The target is the ABC-2 type transport system ATP-binding protein from the Terrabacteria group.

Target sequence: MSLLDIRGVSMTRGRDQVLRDIDLRVEPGRIYGLLGPNGSGKTTLFKSILGANDHTGTIVRAPGLRVGRLIEYPAFYGCLTLRENLELHARYLRCPLREVPGLLAEVGLGDRADLRFSRTSLGMKQRLGIARALLGEPGLVLLDEPTNGLDPIGIRDIRELVRSVQRERGTSMVVSSHNLTEIASLADHLLFMRAGRIIRRMDAHEARGDLEGLYATVLGDAAR

Starting minibinder: MKKKIILLLQYPIQDYAQLHYPDTFEEVQEEIKDATIEELKEIAKEMMPDFDVDELVKEIENE

A model of the two together, with the target as the first chain:
Amino acid sequence: MSLLDIRGVSMTRGRDQVLRDIDLRVEPGRIYGLLGPNGSGKTTLFKSILGANDHTGTIVRAPGLRVGRLIEYPAFYGCLTLRENLELHARYLRCPLREVPGLLAEVGLGDRADLRFSRTSLGMKQRLGIARALLGEPGLVLLDEPTNGLDPIGIRDIRELVRSVQRERGTSMVVSSHNLTEIASLADHLLFMRAGRIIRRMDAHEARGDLEGLYATVLGDAAR
Amino acid sequence: MKKKIILLLQYPIQDYAQLHYPDTFEEVQEEIKDATIEELKEIAKEMMPDFDVDELVKEIENE
Repeated sequence: MSLLDIRGVSMTRGRDQVLRDIDLRVEPGRIYGLLGPNGSGKTTLFKSILGANDHTGTIVRAPGLRVGRLIEYPAFYGCLTLRENLELHARYLRCPLREVPGLLAEVGLGDRADLRFSRTSLGMKQRLGIARALLGEPGLVLLDEPTNGLDPIGIRDIRELVRSVQRERGTSMVVSSHNLTEIASLADHLLFMRAGRIIRRMDAHEARGDLEGLYATVLGDAAR
Repeated sequence: MKKKIILLLQYPIQDYAQLHYPDTFEEVQEEIKDATIEELKEIAKEMMPDFDVDELVKEIENE
């Protein structure tokens, strides 16, 4: 049974067609990598799933599905601690505050709970954003470029965190990226997106076996 | 108490506006910056009609 069924979804902003006949099914317990260059429509697709855009076509969610998100930079309060920031979101969602310590620990911020947000590194900010996305035990989480701006160690750490969360919770995820190597090592399935379309789909396991070939064929034309 | 309620009302408004109204997000932030609790409740009710802002404030007042 699909968690999310997207059929024929198009979205126009002004006169620009940003999404073009998107079809996508998200199955339980899977990580989908949404790969494409900036401007390919990845963020717009996430916003359409969240109901923030008008679109044609249909988007059907499984009954009772809660969707968590890390899209753009969350408006956390710099003067509040990490714990206090998550507690604000927990109260907004009507989630038990007792979830907050466990989430902070899960994203590797447990011993930093009383640090002010203004004092955190970019990697810590991304970890807090992931913790926020997990509040309320959502069945699906959308992560928009969660490693962007991080150094190689930070990228590895976020990748391992995302995989650990999926393994331990069974949470389904759609993770956007413009970097094939990073997303192929994280996802179960890859969706290649270009000019508002999903132009190719493949098992991430197969992609890991031939990254050079994929760069030369599927992504070579996009890079040009 | 009063400051806590203000932050708790400002937060959902900002979160919702950032997702749904990104082009006017900064204007929303400026509007709520010095708003009273009553003004924040009105904004939240208008922007997010399914959000029970009165119950949320009541819960905080009972802590």

Every structure and outcome here is a prediction, and none has been measured.

## Variant 1

Q: What does L8Q, in the binder's first helix, do to the starting design?

A: It is predicted to improve binding. Like leucine, glutamine rests against target L88 and R91, but its amide adds a hydrogen bond to the L88 backbone. That bond probably outweighs the lost contact between binder I60 and target R91. L8Q is kept.

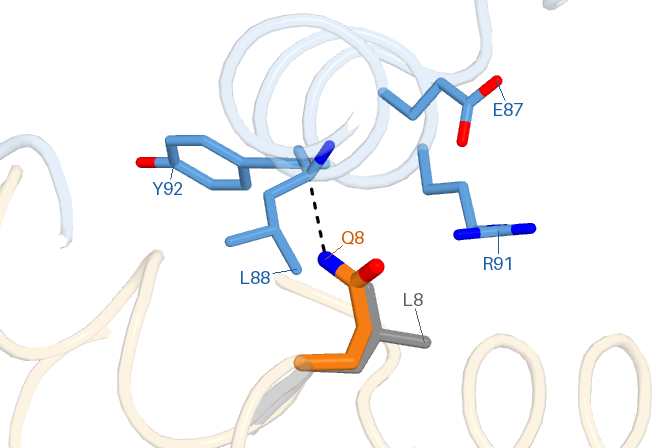
L8Q beside target E87, L88, R91 and Y92, with the old side chain gray, the new one orange and target residues blue. Dashes in these pictures mark polar contacts in a single prediction; a bond that most other predictions lack is treated as absent in the text.

## Variant 2

Q: With Q8 in place, how does the first-helix replacement Q14R fare?

A: Predicted binding is about unchanged. Arginine trades a hydrogen bond with target Y77 for one with the target's A75 backbone, while binder Q10 takes over bonding to Y77. The exchange appears even, and Q14 stays.

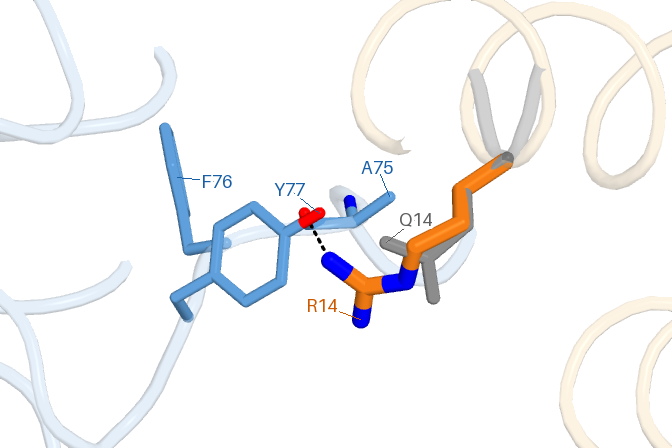
Q14R with target A75, F76 and Y77.

## Variant 3

Q: What follows from K4Q, Q8K, D15E and L19K, all in the first helix?

A: The variant greatly underperforms the best design so far in silico and is dropped. It cannot be placed reliably on the target, so any explanation is tentative. The new lysines could meet repulsion, at position 8 from target R91 and at position 19 from target K47 and R69.

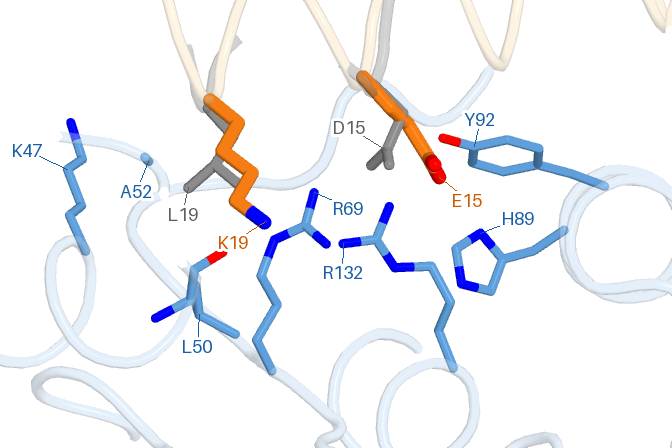
L19K and D15E laid onto the earlier design's pose, near target K47, A52, R69 and R132.

## Variant 4

Q: How do Q8M, Q14V and the loop replacement D23E work together?

A: They are predicted to impair binding and are not kept. Methionine and valine have nonpolar side chains, and the hydrogen bonds to the target's L88 backbone and Y77 disappear. These losses are likelier causes than the change at binder position 23, which hardly reaches the target to begin with.

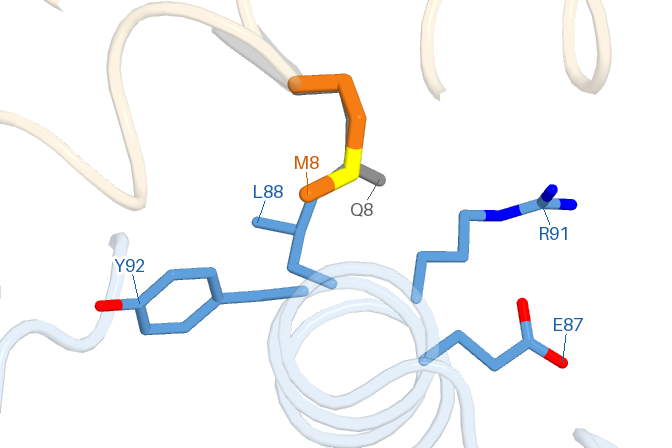
Q8M among target E87, L88, R91 and Y92.

## Variant 5

Q: What happens with L7F, Q10Y, Y11R and F51Y?

A: The combination underperforms by a wide margin in silico and is discarded, with no dependable bound structure to inspect. Y11R is one suspect, since it removes a ring that nestles among target Y77, L88, H89 and Y92 and hydrogen-bonds to H89 and R132.

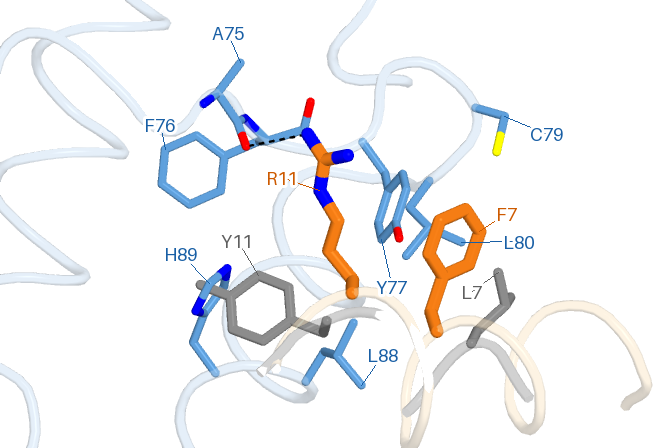
Y11R and L7F near target Y77, L80, L88 and H89.

## Variant 6

Q: What is the effect of Q18V alone, late in the first helix?

A: It is predicted to impair binding, so Q18 stays. Glutamine hydrogen-bonds to the backbone of target Y73, whereas valine only grazes target K47 and E72. The short, nonpolar side chain seems to lack both the reach and the chemistry for this loop.

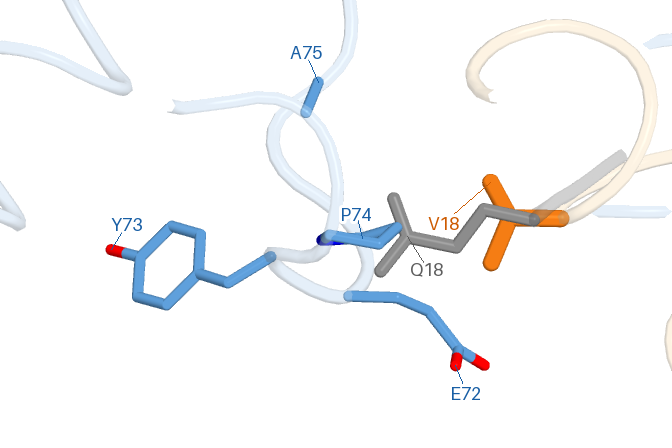
Q18V beside target E72, Y73, P74 and A75.

## Variant 7

Q: How does a variant with D15M, F25Y and E55D compare?

A: It roughly matches the best design so far in silico and is not adopted. Binder D15 gives up salt bridges to target R69 and R132, but methionine lies against target P74, A75 and R132 and bonds to R69 through its backbone. In the binder's fourth helix, D55 gains a salt bridge to target R94, while Y25 in the second makes little contact. Gains may be offsetting losses.

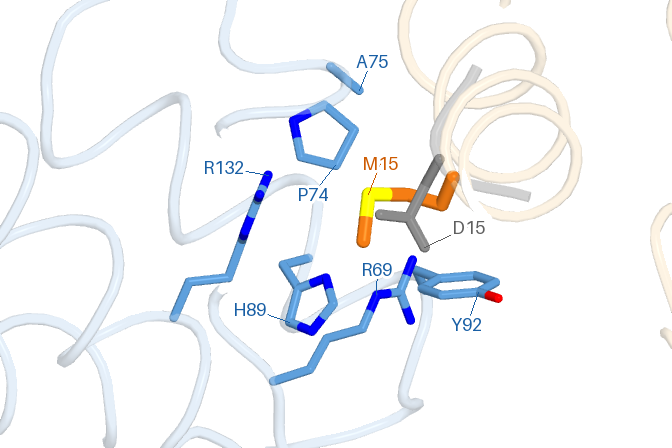
D15M with target R69, P74, A75 and R132.

## Variant 8

Q: What does an aromatic ring do in Q8Y?

A: This variant underperforms in silico, and Q8 remains. Tyrosine still contacts target L88 and R91 but makes no hydrogen bond to the L88 backbone. Having a polar group is apparently not enough unless it sits where the backbone can use it.

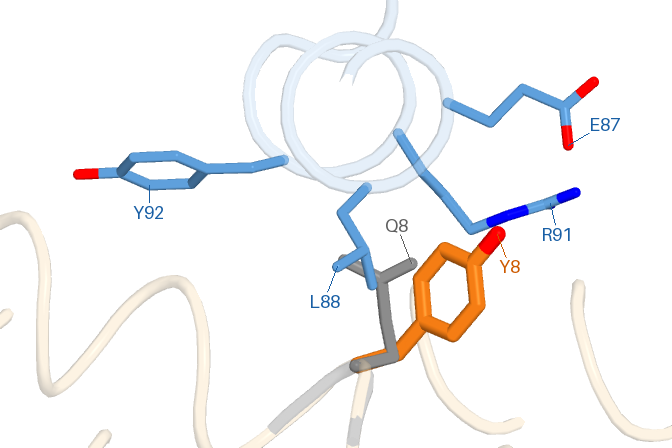
Q8Y beside target E87, L88, R91 and Y92.

## Variant 9

Q: What if Q8Y comes with D15N, F25V and E55Q?

A: The set is predicted to impair binding severely and is dropped. The bond to target L88 is again missing. Neutral N15 on the binder hydrogen-bonds to target R69 and Y92 but cannot form salt bridges, Q55 lets go of target R94, and position 25 stays off the interface. Several losses plausibly add up.

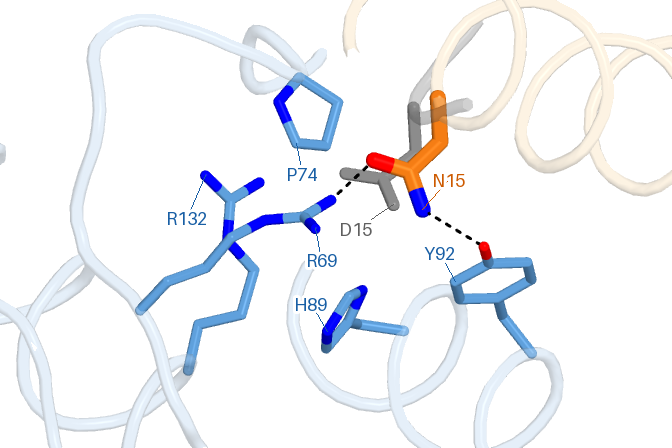
D15N among target R69, P74, Y92 and R132.

## Variant 10

Q: How do M48Q, in a loop, and E59D and I60V, in the fourth helix, fare?

A: Together they outperform the best design so far in silico, and all are carried forward. Where methionine only brushed target Y92, glutamine lies against it and forms a hydrogen bond. Binder Q8 also gains a bond to target R91. Binder D59 preserves the salt bridge to target R94, and V60 remains peripheral. The new bonds are a plausible cause, though no replacement is tested alone.

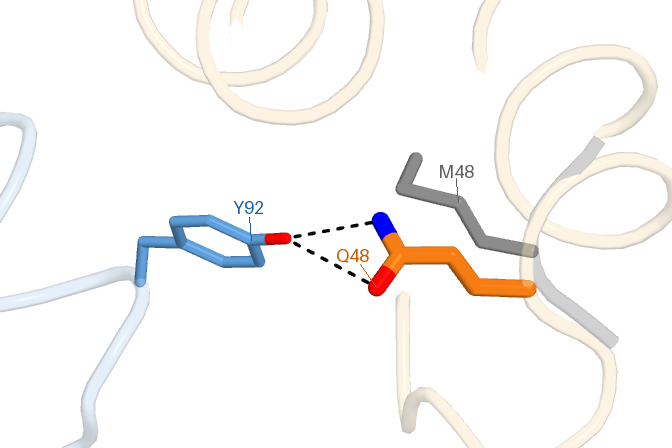
M48Q next to target Y92.

## Variant 11

Q: What do Q8M, Q18R, E55R and E63W do to this updated design?

A: They are predicted to impair binding greatly, and none is kept. Hydrogen bonds to target L88, R91 and Y73 vanish, as do salt bridges to target R91 and R94. Binder R55 also puts a positive charge beside target R94, which probably adds repulsion.

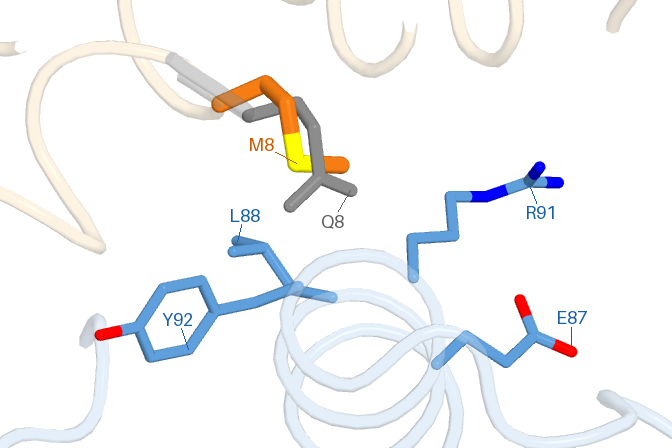
Q8M with target E87, L88, R91 and Y92.

## Variant 12

Q: What does Q8M do by itself?

A: It underperforms heavily in silico and is rejected. Methionine is similar in size to glutamine and still touches target L88 and R91, but it hydrogen-bonds to neither. The backbone bond from binder L7 to target Y77 also goes. This is good evidence that the amide matters at position 8.

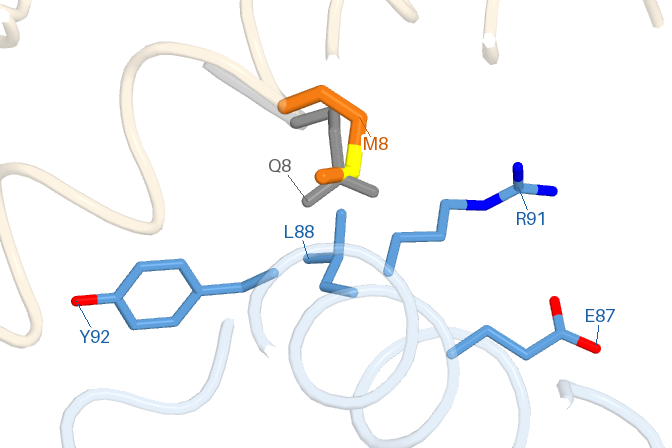
Q8M near target E87, L88, R91 and Y92.

## Variant 13

Q: What comes of combining P12V, Q14R, F51Y and E55Q?

A: The combination is predicted to improve binding and becomes the best design so far. Binder Y51 keeps a ring against target Y92 and adds a hydrogen bond to its backbone. Binder V12 also touches Y92 and may suit the first helix better than proline does. Binder R14 exchanges a bond to target Y77 for one to the A75 backbone, and Q55 loses the salt bridge to target R94. The credit cannot be divided among them.

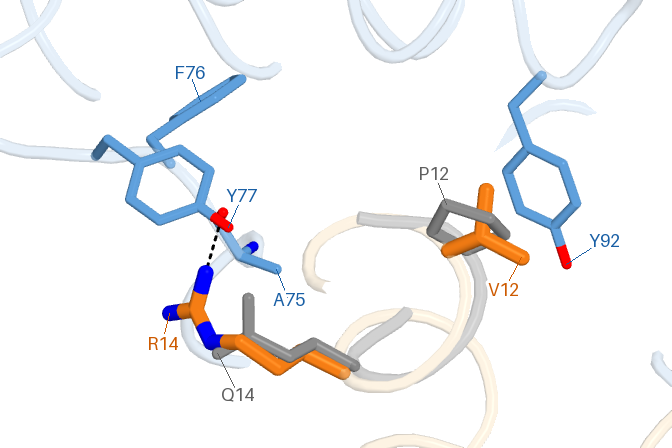
Q14R and P12V with target A75, F76, Y77 and Y92.

## Variant 14

Q: How does the design respond to R14M, A17T, E26P and E27D?

A: It performs about the same in silico, and the replacements are left out. Binder positions 17, 26 and 27 make no lasting target contact. Methionine loses the bond to target A75, and binder Q18 shifts its bond from the backbone of target Y73 to that of I71. This edge of the interface seems adaptable.

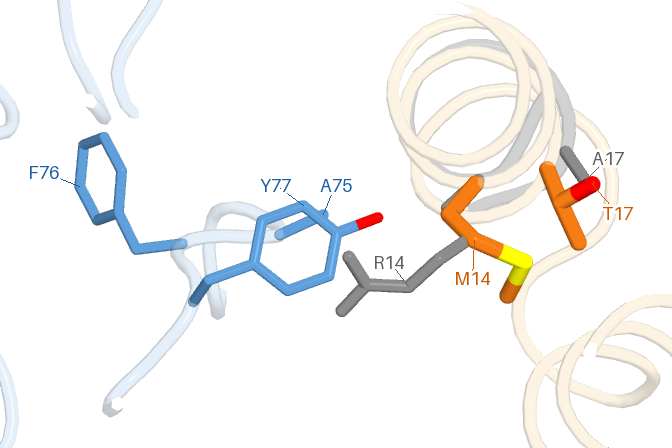
R14M and A17T with target A75, F76 and Y77.

## Variant 15

Q: What does L7F do alone, early in the first helix?

A: Predicted binding holds level, and L7 stays. Phenylalanine keeps the contacts with target Y77 and L80 and also reaches C79. The site appears to accept a larger hydrophobic group without rewarding it.

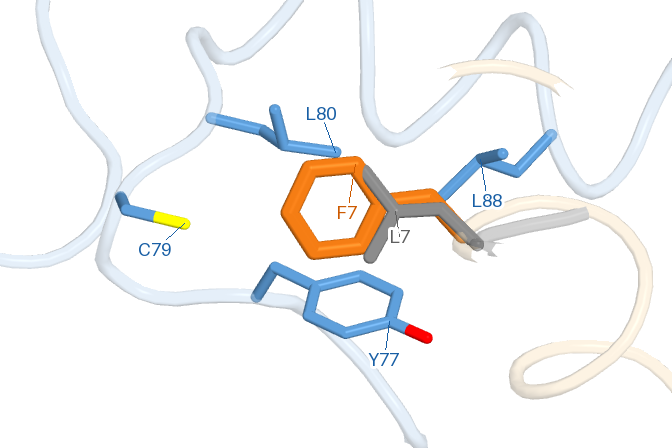
L7F beside target Y77, C79, L80 and L88.

## Variant 16

Q: What is the effect of the loop replacement D52Y?

A: It is predicted to impair binding sharply and is discarded. Aspartate has no regular target partner, while the new tyrosine contacts target Y92 and R94 and bonds to the Y92 backbone. However, binder Y51 loses both its bond and its packing there. The newcomer seems to displace its neighbour, perhaps by rearranging the loop.

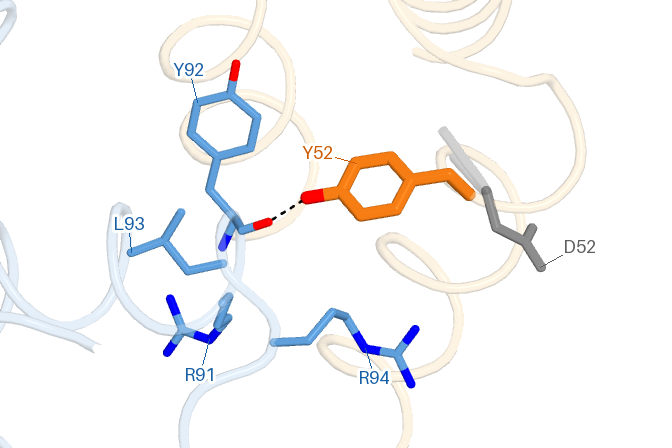
D52Y near target R91, Y92, L93 and R94.

## Variant 17

Q: How do Y11H, V12Y, R14Y and L56V fare?

A: They strongly underperform in silico and are not kept. The smaller H11 on the binder bonds to target Y77 but lacks tyrosine's bonds to target H89 and R132. Binder Y14 loses the bond to target A75, and V56 scarcely reaches target R91. Binder Y12 still touches target Y92, but Q48 stops bonding to it. Any of these losses could contribute.

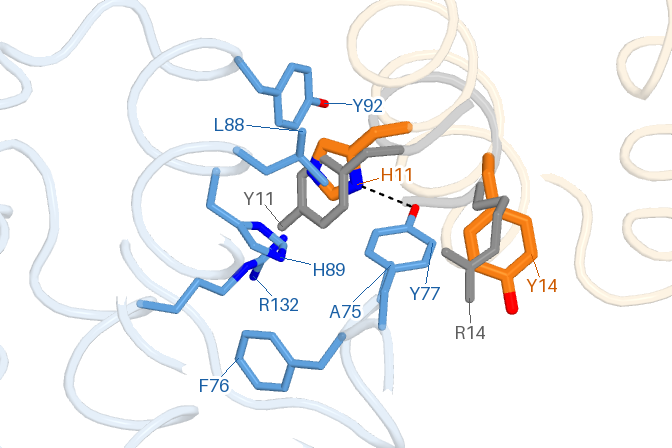
Y11H and R14Y among target A75, Y77, H89 and R132.

## Variant 18

Q: What happens with L7E, D15Q, L19F and Y51F?

A: The set is predicted to impair binding greatly and is dropped. No trustworthy placement emerges, so new contacts cannot explain why. Possible causes include a charge beside hydrophobic target L80, the loss of the acid facing target R69 and R132, and the missing hydroxyl near target Y92.

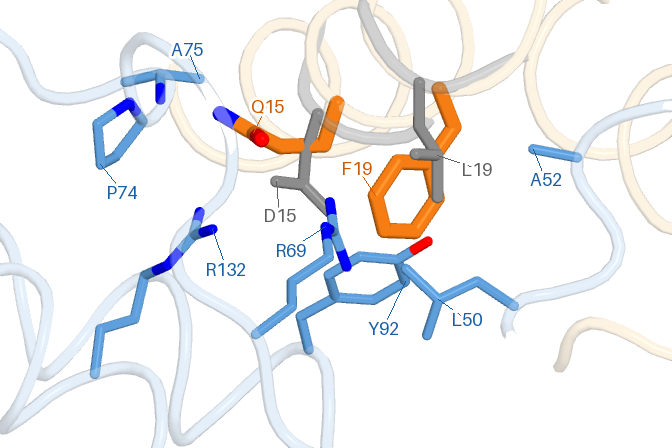
L19F and D15Q laid onto the earlier design's pose, near target L50, A52, R69 and R132.

## The resulting design

Variant 13 is the best overall and far outperforms the starting design in silico, with a confidently predicted interface. It carries L8Q, P12V, Q14R, M48Q, F51Y, E55Q, E59D and I60V.

Final sequence: MKKKIILQLQYVIRDYAQLHYPDTFEEVQEEIKDATIEELKEIAKEMQPDYDVDQLVKDVENE

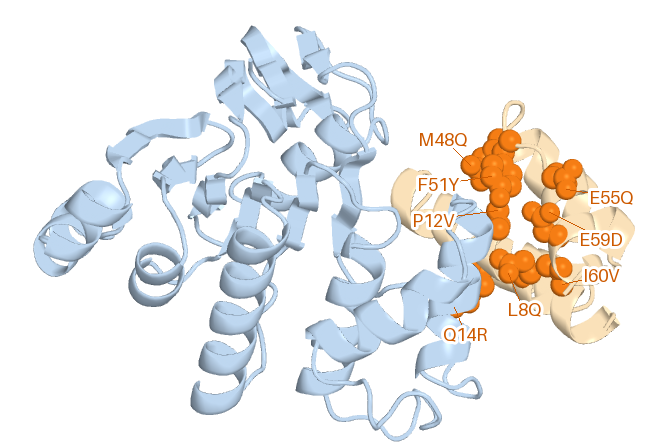
The final complex, with the target pale blue, the binder pale orange and side chains that differ from the start as orange spheres.

## What this target wants

The predictions favor side chains that pack closely while placing a hydrogen bond, often to the target's backbone. The binder's first helix carries most of the interface. Single replacements support glutamine at position 8, against target L88 and R91, and at position 18, beside target Y73. Binder position 7 accepts either leucine or phenylalanine.

Evidence from combined replacements is less direct. It favors binder Y11 reaching target H89 and R132, L19 against target L50 and A52, and V12, Q48 and Y51 around target Y92. Binder D15 and E63 complement the target's arginines, although one combination tolerates methionine at 15. Binder position 14 accepts glutamine or arginine.

The predictions argue against methionine or tyrosine at binder position 8, valine at 18 and tyrosine at 52. More tentatively, they discourage replacing Y11, removing several polar contacts at once, or adding positive charge opposite target R69, R91 and R94.